Student: The target is the bacterial molybdopterin synthase sulfur carrier subunit: MAVTVKFLSAFQDLTQSKKLFFVEKERLGQIIDELEIQIPGLKGRLINSDGKIHPAYQVIHIKGDIQELCKTLDCPIGDGEEIVIIPLISGG

The starting nanobody, numbered sequentially like the target, is: QVQLQESGGGLVQAGGSLRLSCAASGNVSNIEYEGWYRQAPGKERELVAGIIEGRTTVYADSVKGRFTISRDNAKNTVYLQMNSLKPEDTAVYYCAVLQVLDLSTGEYYVYWGQGTQVTVSS

Modelled complex:
Amino acid sequence: MAVTVKFLSAFQDLTQSKKLFFVEKERLGQIIDELEIQIPGLKGRLINSDGKIHPAYQVIHIKGDIQELCKTLDCPIGDGEEIVIIPLISGG
Amino acid sequence: QVQLQESGGGLVQAGGSLRLSCAASGNVSNIEYEGWYRQAPGKERELVAGIIEGRTTVYADSVKGRFTISRDNAKNTVYLQMNSLKPEDTAVYYCAVLQVLDLSTGEYYVYWGQGTQVTVSS
Repeated sequence: MAVTVKFLSAFQDLTQSKKLFFVEKERLGQIIDELEIQIPGLKGRLINSDGKIHPAYQVIHIKGDIQELCKTLDCPIGDGEEIVIIPLISGG
Repeated sequence: QVQLQESGGGLVQAGGSLRLSCAASGNVSNIEYEGWYRQAPGKERELVAGIIEGRTTVYADSVKGRFTISRDNAKNTVYLQMNSLKPEDTAVYYCAVLQVLDLSTGEYYVYWGQGTQVTVSS
């Protein structure tokens, strides 16, 4: 069971041109934890000190033609579905 | 640097339509995300619609089937067509653009418009 995580070029400093990652987890928080192993520093960027998604980022869950906003780390992501992370403030 | 000019807001009766425009000028290369957001008094800014890499559109649940985001590549303009408007759609609407300045480093800027008021009367 794999979820696709797509990173925009805005994350190039962390992903080094790799745009797609595949993760076998079912919840957004678990997915980010697994990604941290491959992308050290990712979790620290995306998750603020209270354990919630940093408001500078927006996580979009894509399941076929349906798109939803993930507001919490408990957001369920199914097999073959995709997430995309959008920065809402300047950086890099 | 990108400059954004929002237009098309105004007062409309419930059930009516408006089209918002967000015209981008300046250096508009490497835009990877464009979105419309709204903020009503006393509420947090929320996603309305977005375009990822000029291709994938996303919508908030509250506007699906009523609003359509699109872009005119020749004019570097993003549109939000708003049909079947409700009083709950009353807000200041902002456009946002994510531009990657350096593909090798991932340096990026997020530009926000100054906002355009949409008021839907019952």

Tutor: All structures and binding effects here are computer predictions, not laboratory measurements.

Student: The first candidate carries I52N, Y59D and L103N. In CDR2, I52 packs against target V84 and Y59 grazes target Q67, while L103 in CDR3 brushes target S9 and Q12. Is affinity left intact?

Tutor: No, predicted affinity drops sharply. N52 shifts to target I86, and binder E53, V58 and K64 each lose a contact. A polar amide may suit this hydrophobic patch poorly, though three swaps share responsibility.

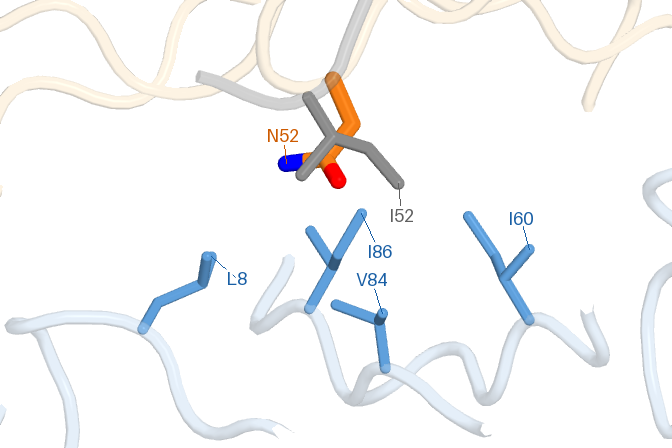
I52N beside target V84 and I86, with the old side chain gray, the new one orange and target residues blue. Only one of the repeated predictions is pictured each time, with dashes for its possible hydrogen bonds; the description keeps to bonds found in a majority of the models.

Student: Next come E32Y, E53W and V110L. E32 in CDR1 hydrogen-bonds to target S9, E53 forms a salt bridge with target K6, and V110 in CDR3 rests against target L88 and I89. How should this rank against the starting design?

Tutor: Far below it, and the prediction cannot place the binder reliably. Losing two carboxylates with polar partners is a plausible cause.

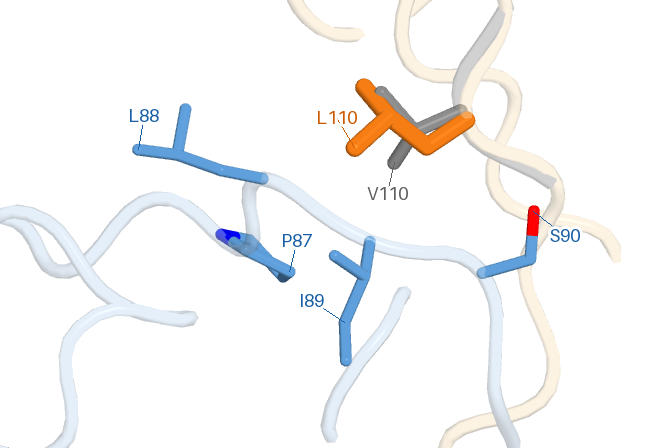
V110L, overlaid on the earlier pose, beside target L88 and I89.

Student: How do I52T, S104I and Y108W stack up? I52 meets target V84, and S104 skims target Q12. Y108 in CDR3 lies against target A10, P87 and the tail, S90 to G92.

Tutor: Far behind, as modelled. W108 keeps the tyrosine's contacts and adds target R45 and Y57, but T52 has no lasting partner and binder E53 loses target K6 and L8. The damage may therefore lie in CDR2.

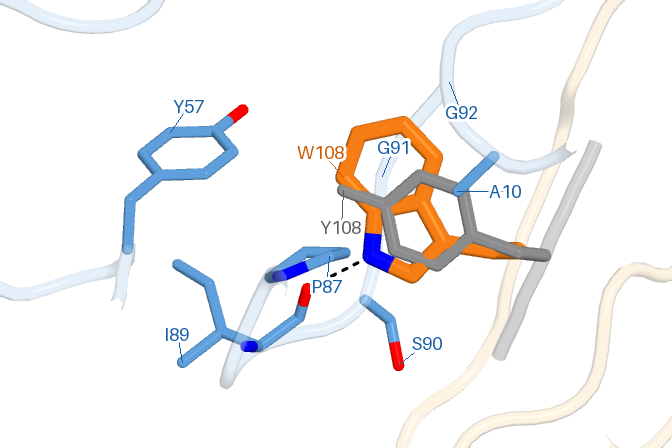
Y108W among target A10, Y57, P87 and S90 to G92.

Student: Would I52D, L98S and G106R bind better or worse? Besides I52 on target V84, CDR3's L98 packs against target P87, and G106 lightly meets target S9, A10, Q12 and G92.

Tutor: Much worse, by prediction, with no dependable binding arrangement. Two hydrophobic contacts turn polar and a glycine becomes bulky, and any of these could matter.

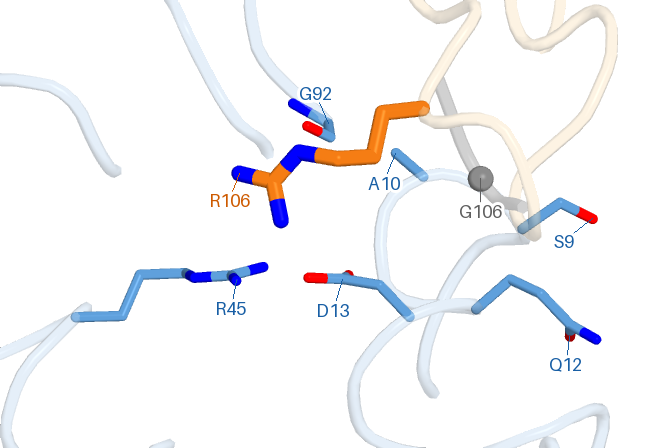
G106R, overlaid on the earlier pose, near target Q12, D13 and R45.

Student: Were the binder to carry E32V, T56M and E107T, how would it fare? E32 bonds to target S9, while T56 only grazes target I62 and E107 the target's last two glycines.

Tutor: Likely far worse in the model. M56 packs against target I62, but V32 hardly reaches target L8 and S9, and binder T105 loses its backbone bond to target D13. Valine cannot replace glutamate's side-chain hydrogen bonds, which probably hurts.

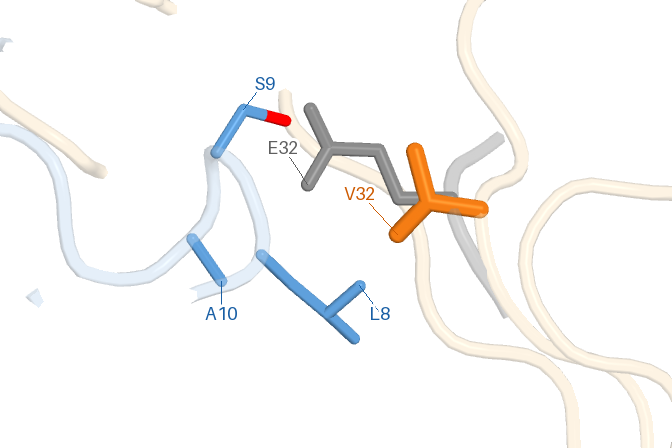
E32V beside target L8, S9 and A10.

Student: Do E32D, G106S and Y108Q preserve affinity? The original residues hold target S9, skim the stretch around target Q12, and cover the target's tail, respectively.

Tutor: No, computed affinity falls steeply. D32 bonds to the backbone of target S9 and A10, and S106 to that of target Q12 and D13. Q108, however, retains only target A10. The new bonds apparently cannot make up for the ring's broad contact.

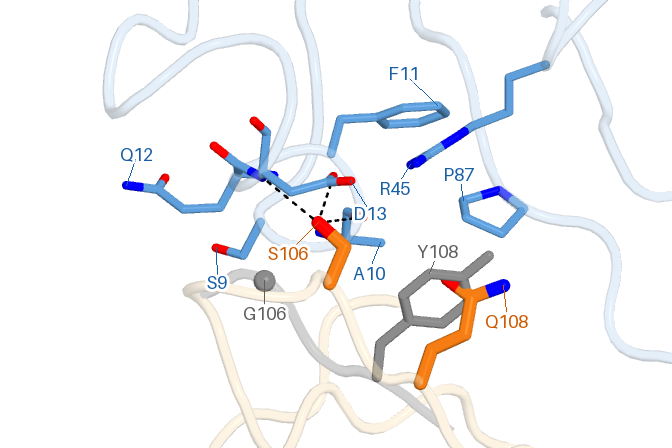
Y108Q and G106S near target A10, Q12, D13 and P87.

Student: Where should E32F, Y59A and Y109F rank? E32 bonds to target S9, Y59 brushes target Q67, and Y109 packs against target S90.

Tutor: Below the starting design in predicted binding. F32 finds no stable partner, and F109 scarcely meets target S90. Again, the missing hydrogen bonds at binder position 32 are a reasonable suspect.

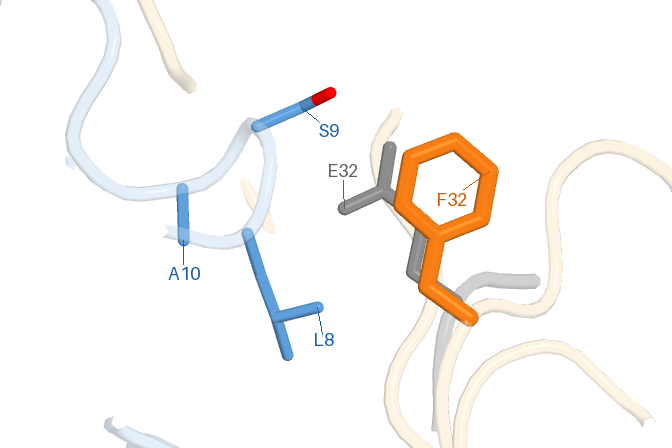
E32F near target L8, S9 and A10.

Student: How does V58F with Y108D compare? V58 in CDR2 sits against target I60 and Q67, and Y108 spans target A10, P87 and the tail.

Tutor: It falls behind in the predictions. F58 adds target I86 to its contacts, but D108 keeps only target A10. A short, charged side chain seems a poor substitute for a ring lying along proline and glycines.

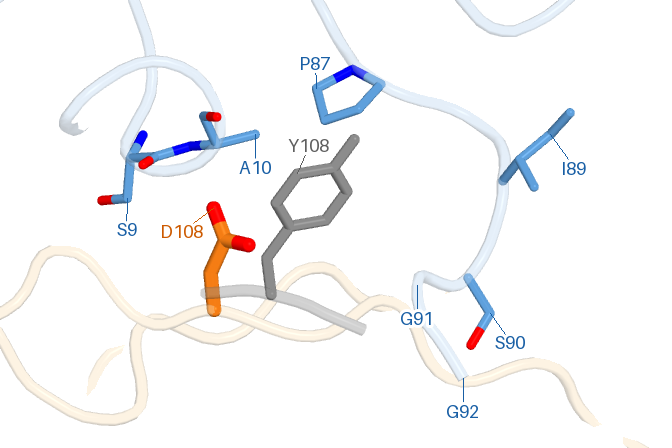
Y108D with target A10, P87 and I89 to G92.

Student: Would V58S, G106L and Y108L help or hurt? V58 meets target I60 and Q67, G106 lies near target Q12, and Y108 covers the target's tail.

Tutor: They are predicted to hurt badly, and the binder's placement becomes uncertain. Reduced packing at binder positions 58 and 108, or crowding at 106, could be responsible.

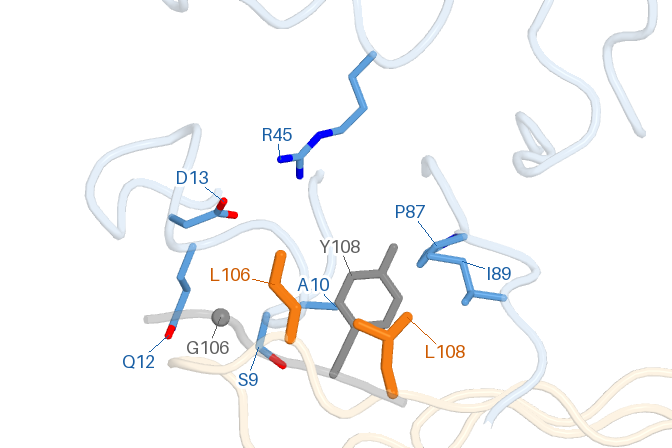
Y108L and G106L near target A10, Q12, D13 and P87.

Student: Suppose it carries S104N, G106L and V110W. S104 and G106 both skim target Q12. V110 packs against target L88 and I89, and its backbone bonds to target S90.

Tutor: Expect far weaker binding, again without a trustworthy pose. Y108 is unchanged here, so keeping it is not enough. Leucine and tryptophan may simply need more room than is available.

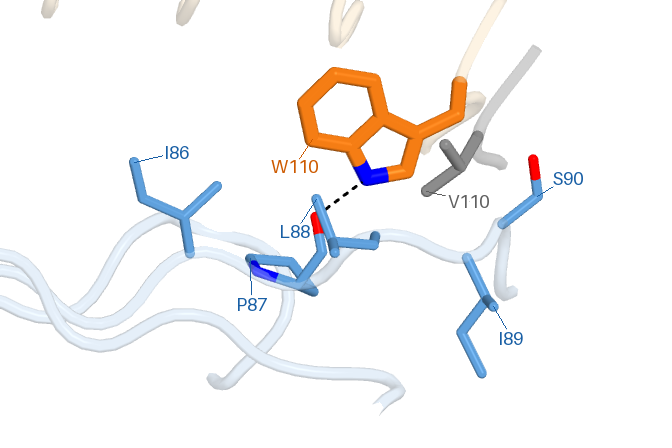
V110W beside target P87, L88, I89 and S90.

Student: Does affinity survive Y33V, I52M and Y108I? Y33 in CDR1 packs against target I86, I52 against target V84, and Y108 against target P87 and the tail.

Tutor: No, modelled affinity drops heavily, and no convincing complex emerges. All three replacements are hydrophobic, which suggests that shape matters too.

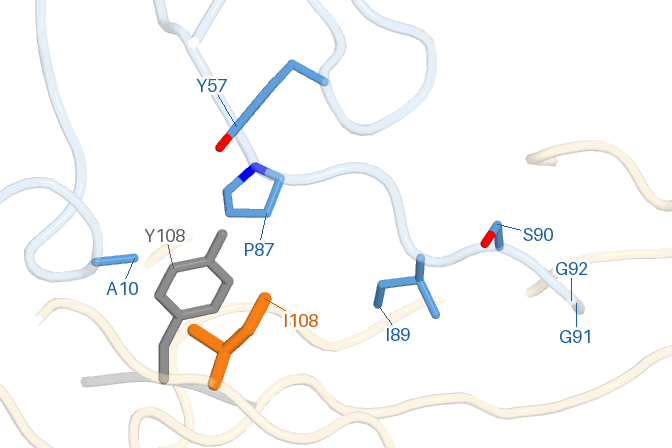
Y108I near target A10, P87 and S90 to G92.

Student: How should V58L, Y59K and G106Q be ranked? V58 contacts target I60 and Q67, while Y59 grazes target Q67 and G106 the region around target Q12.

Tutor: Below the starting design, as computed. L58 keeps both partners, K59's backbone bonds to target Q67, and Q106 packs against target D13. Yet binder T105 loses its bond to target D13, and framework L47 and K64 lose contacts. Replacing the glycine may reshape the loop, but the contacts leave the cause open.

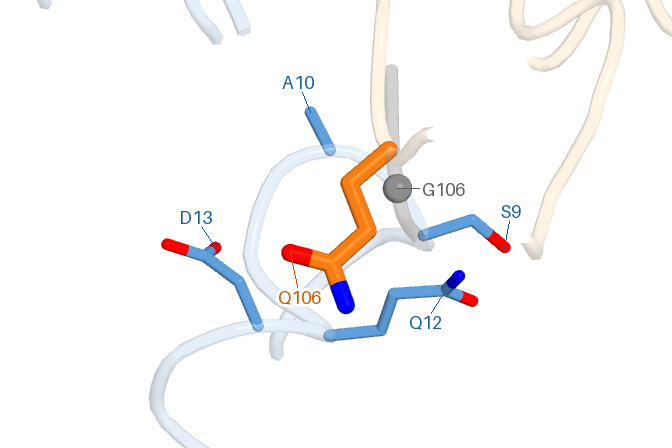
G106Q beside target Q12 and D13.

Student: How do V58T, S104R and Y109E stack up? V58 packs against target I60 and Q67, S104 brushes target Q12, and Y109 rests on target S90.

Tutor: Ahead in predicted binding, making this the best design so far. T58 meets target I62 and Q67, while R104 and E109 make little contact. In the framework, L47 trades target Q58 for I60 and gains a backbone bond to target Q67, and E44 forms a salt bridge with target K71. That reseating may explain the gain, despite lost hydrogen bonds from binder K64 and Y108.

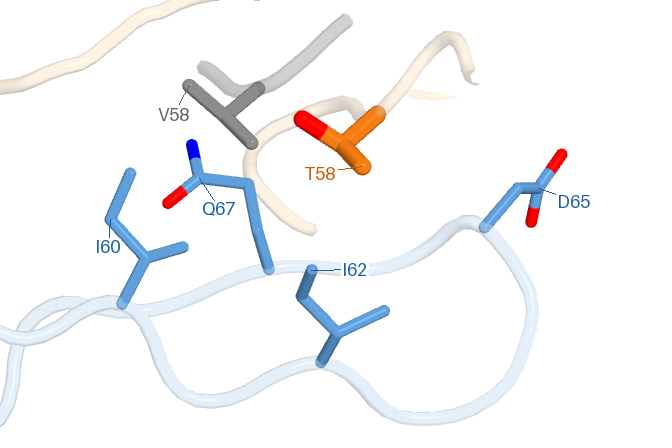
V58T among target I60, I62, D65 and Q67.

Student: Building on that, would Y33D, T58S and Y108E bind better or worse? Y33 touches target I86, T58 target I62 and Q67, and Y108 target A10 and P87.

Tutor: Far worse in the prediction, with no reliable pose. Putting carboxylates where two rings met nonpolar residues is probably costly.

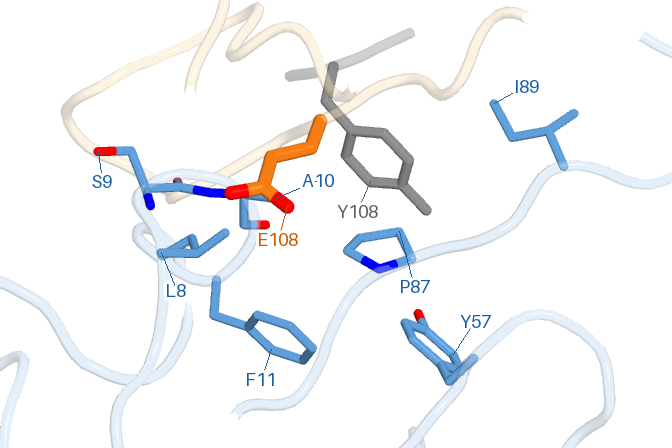
Y108E, overlaid on the earlier pose, near target A10 and P87.

Student: Were it to carry T56K and V100I instead? T56 in CDR2 has no consistent partner, and V100 in CDR3 packs against target S9.

Tutor: Likely better, the model says, so both swaps join the best design so far. K56 bonds to the backbone of target G64, and I100 reaches target A10 as well as S9. Lysine's reach and isoleucine's extra carbon could each contribute.

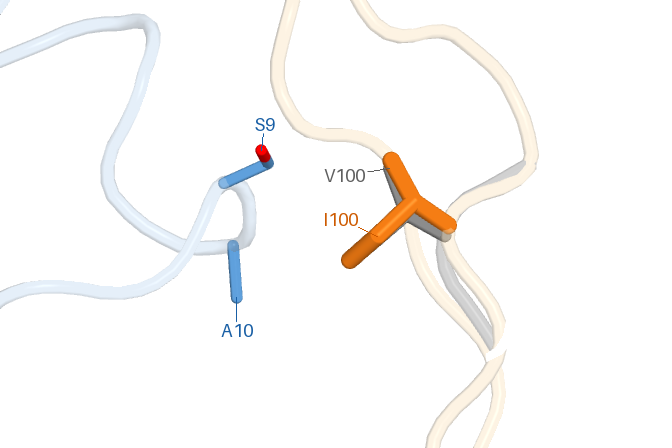
V100I beside target S9 and A10.

Student: Do K56I, T58V and E109Y leave affinity intact? K56 bonds to target G64, T58 meets target I62 and Q67, and E109 skims target S90.

Tutor: No, predicted affinity drops sharply. I56 packs against target I62, and V58 and Y109 recover their original contacts. But the bond to target G64 disappears, and binder L47 loses target I60 and Q67. This suggests that the polar residues support a better seating.

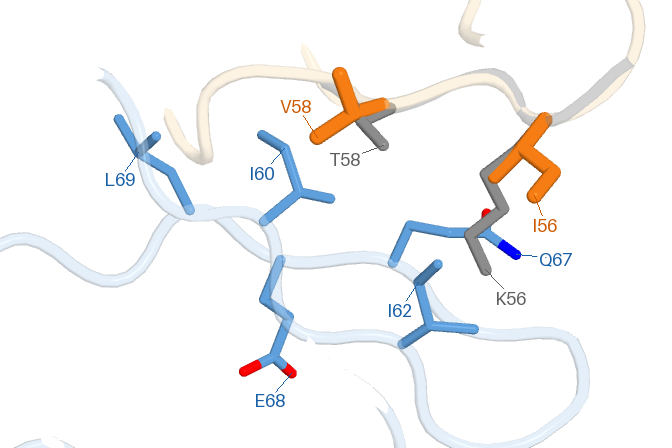
T58V and K56I near target I60, I62 and Q67, with the old binder overlaid on the new pose.

Student: Where do L103Y and Y108V rank against the best design so far? L103 grazes target S9 and Q12, and Y108 contacts target A10, P87, S90 and G91.

Tutor: Below it, as modelled. Y103's backbone bonds to target Q12, but V108 keeps only target A10, and binder V110 loses its hold on target P87 and S90. Valine is probably too small to support the tail.

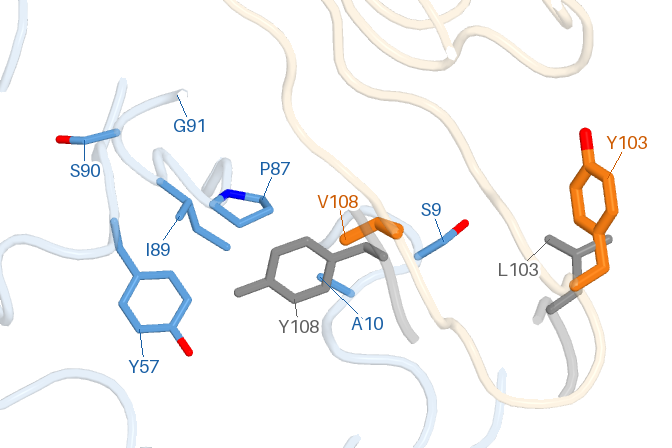
Y108V and L103Y with target S9, A10, P87 and S90.

Student: How do S29F in CDR1 and A96L and E107P in CDR3 compare? None of the old residues contacts the target consistently.

Tutor: They come out ahead in predicted binding and are kept. F29 stays off the target, L96 brushes target L88, and P107 skims target G91 and G92. Binder Y108 regains a backbone bond to target G91, and E32 regains target L8. Proline may stiffen the loop helpfully, but these small contact changes do not settle the reason.

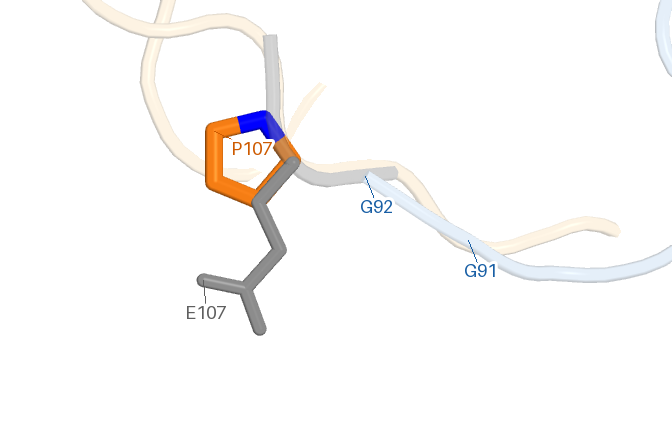
E107P beside target G91 and G92.

Student: Which design is best overall?

Tutor: That last one, with S29F, T56K, V58T, A96L, V100I, S104R, E107P and Y109E. It is predicted to bind far better than the start, with a confidently modelled interface.

Its sequence is: QVQLQESGGGLVQAGGSLRLSCAASGNVFNIEYEGWYRQAPGKERELVAGIIEGRKTTYADSVKGRFTISRDNAKNTVYLQMNSLKPEDTAVYYCLVLQILDLRTGPYEVYWGQGTQVTVSS

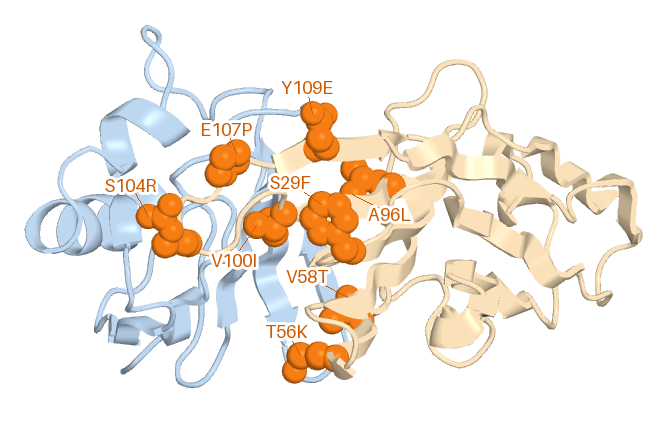
The final complex, with the target pale blue, the binder pale orange and the changed side chains as orange spheres.

Student: What does this target want from a binder?

Tutor: The predictions favor covering target P87 to G92 with CDR3: tyrosine at 108, compact valine at 110 and leucine at 98, backed by framework W112. Across the target's I60 and I86, they favor the hydrophobic Y33 and L47, with I52 nearby. Isoleucine at binder 100 suits target S9 and A10.

The favored polar partners are binder E32 for target S9, E53 for K6, E44 for K71, Y37 for Q58 and K56 for G64, with a small threonine at binder 58 against target I62 and Q67.

The predictions argue against shrinking binder Y108, removing the carboxylate at 32, making 33 or 52 acidic, or enlarging 106 or 110. Every candidate combines several swaps, so these preferences remain inferences rather than isolated effects.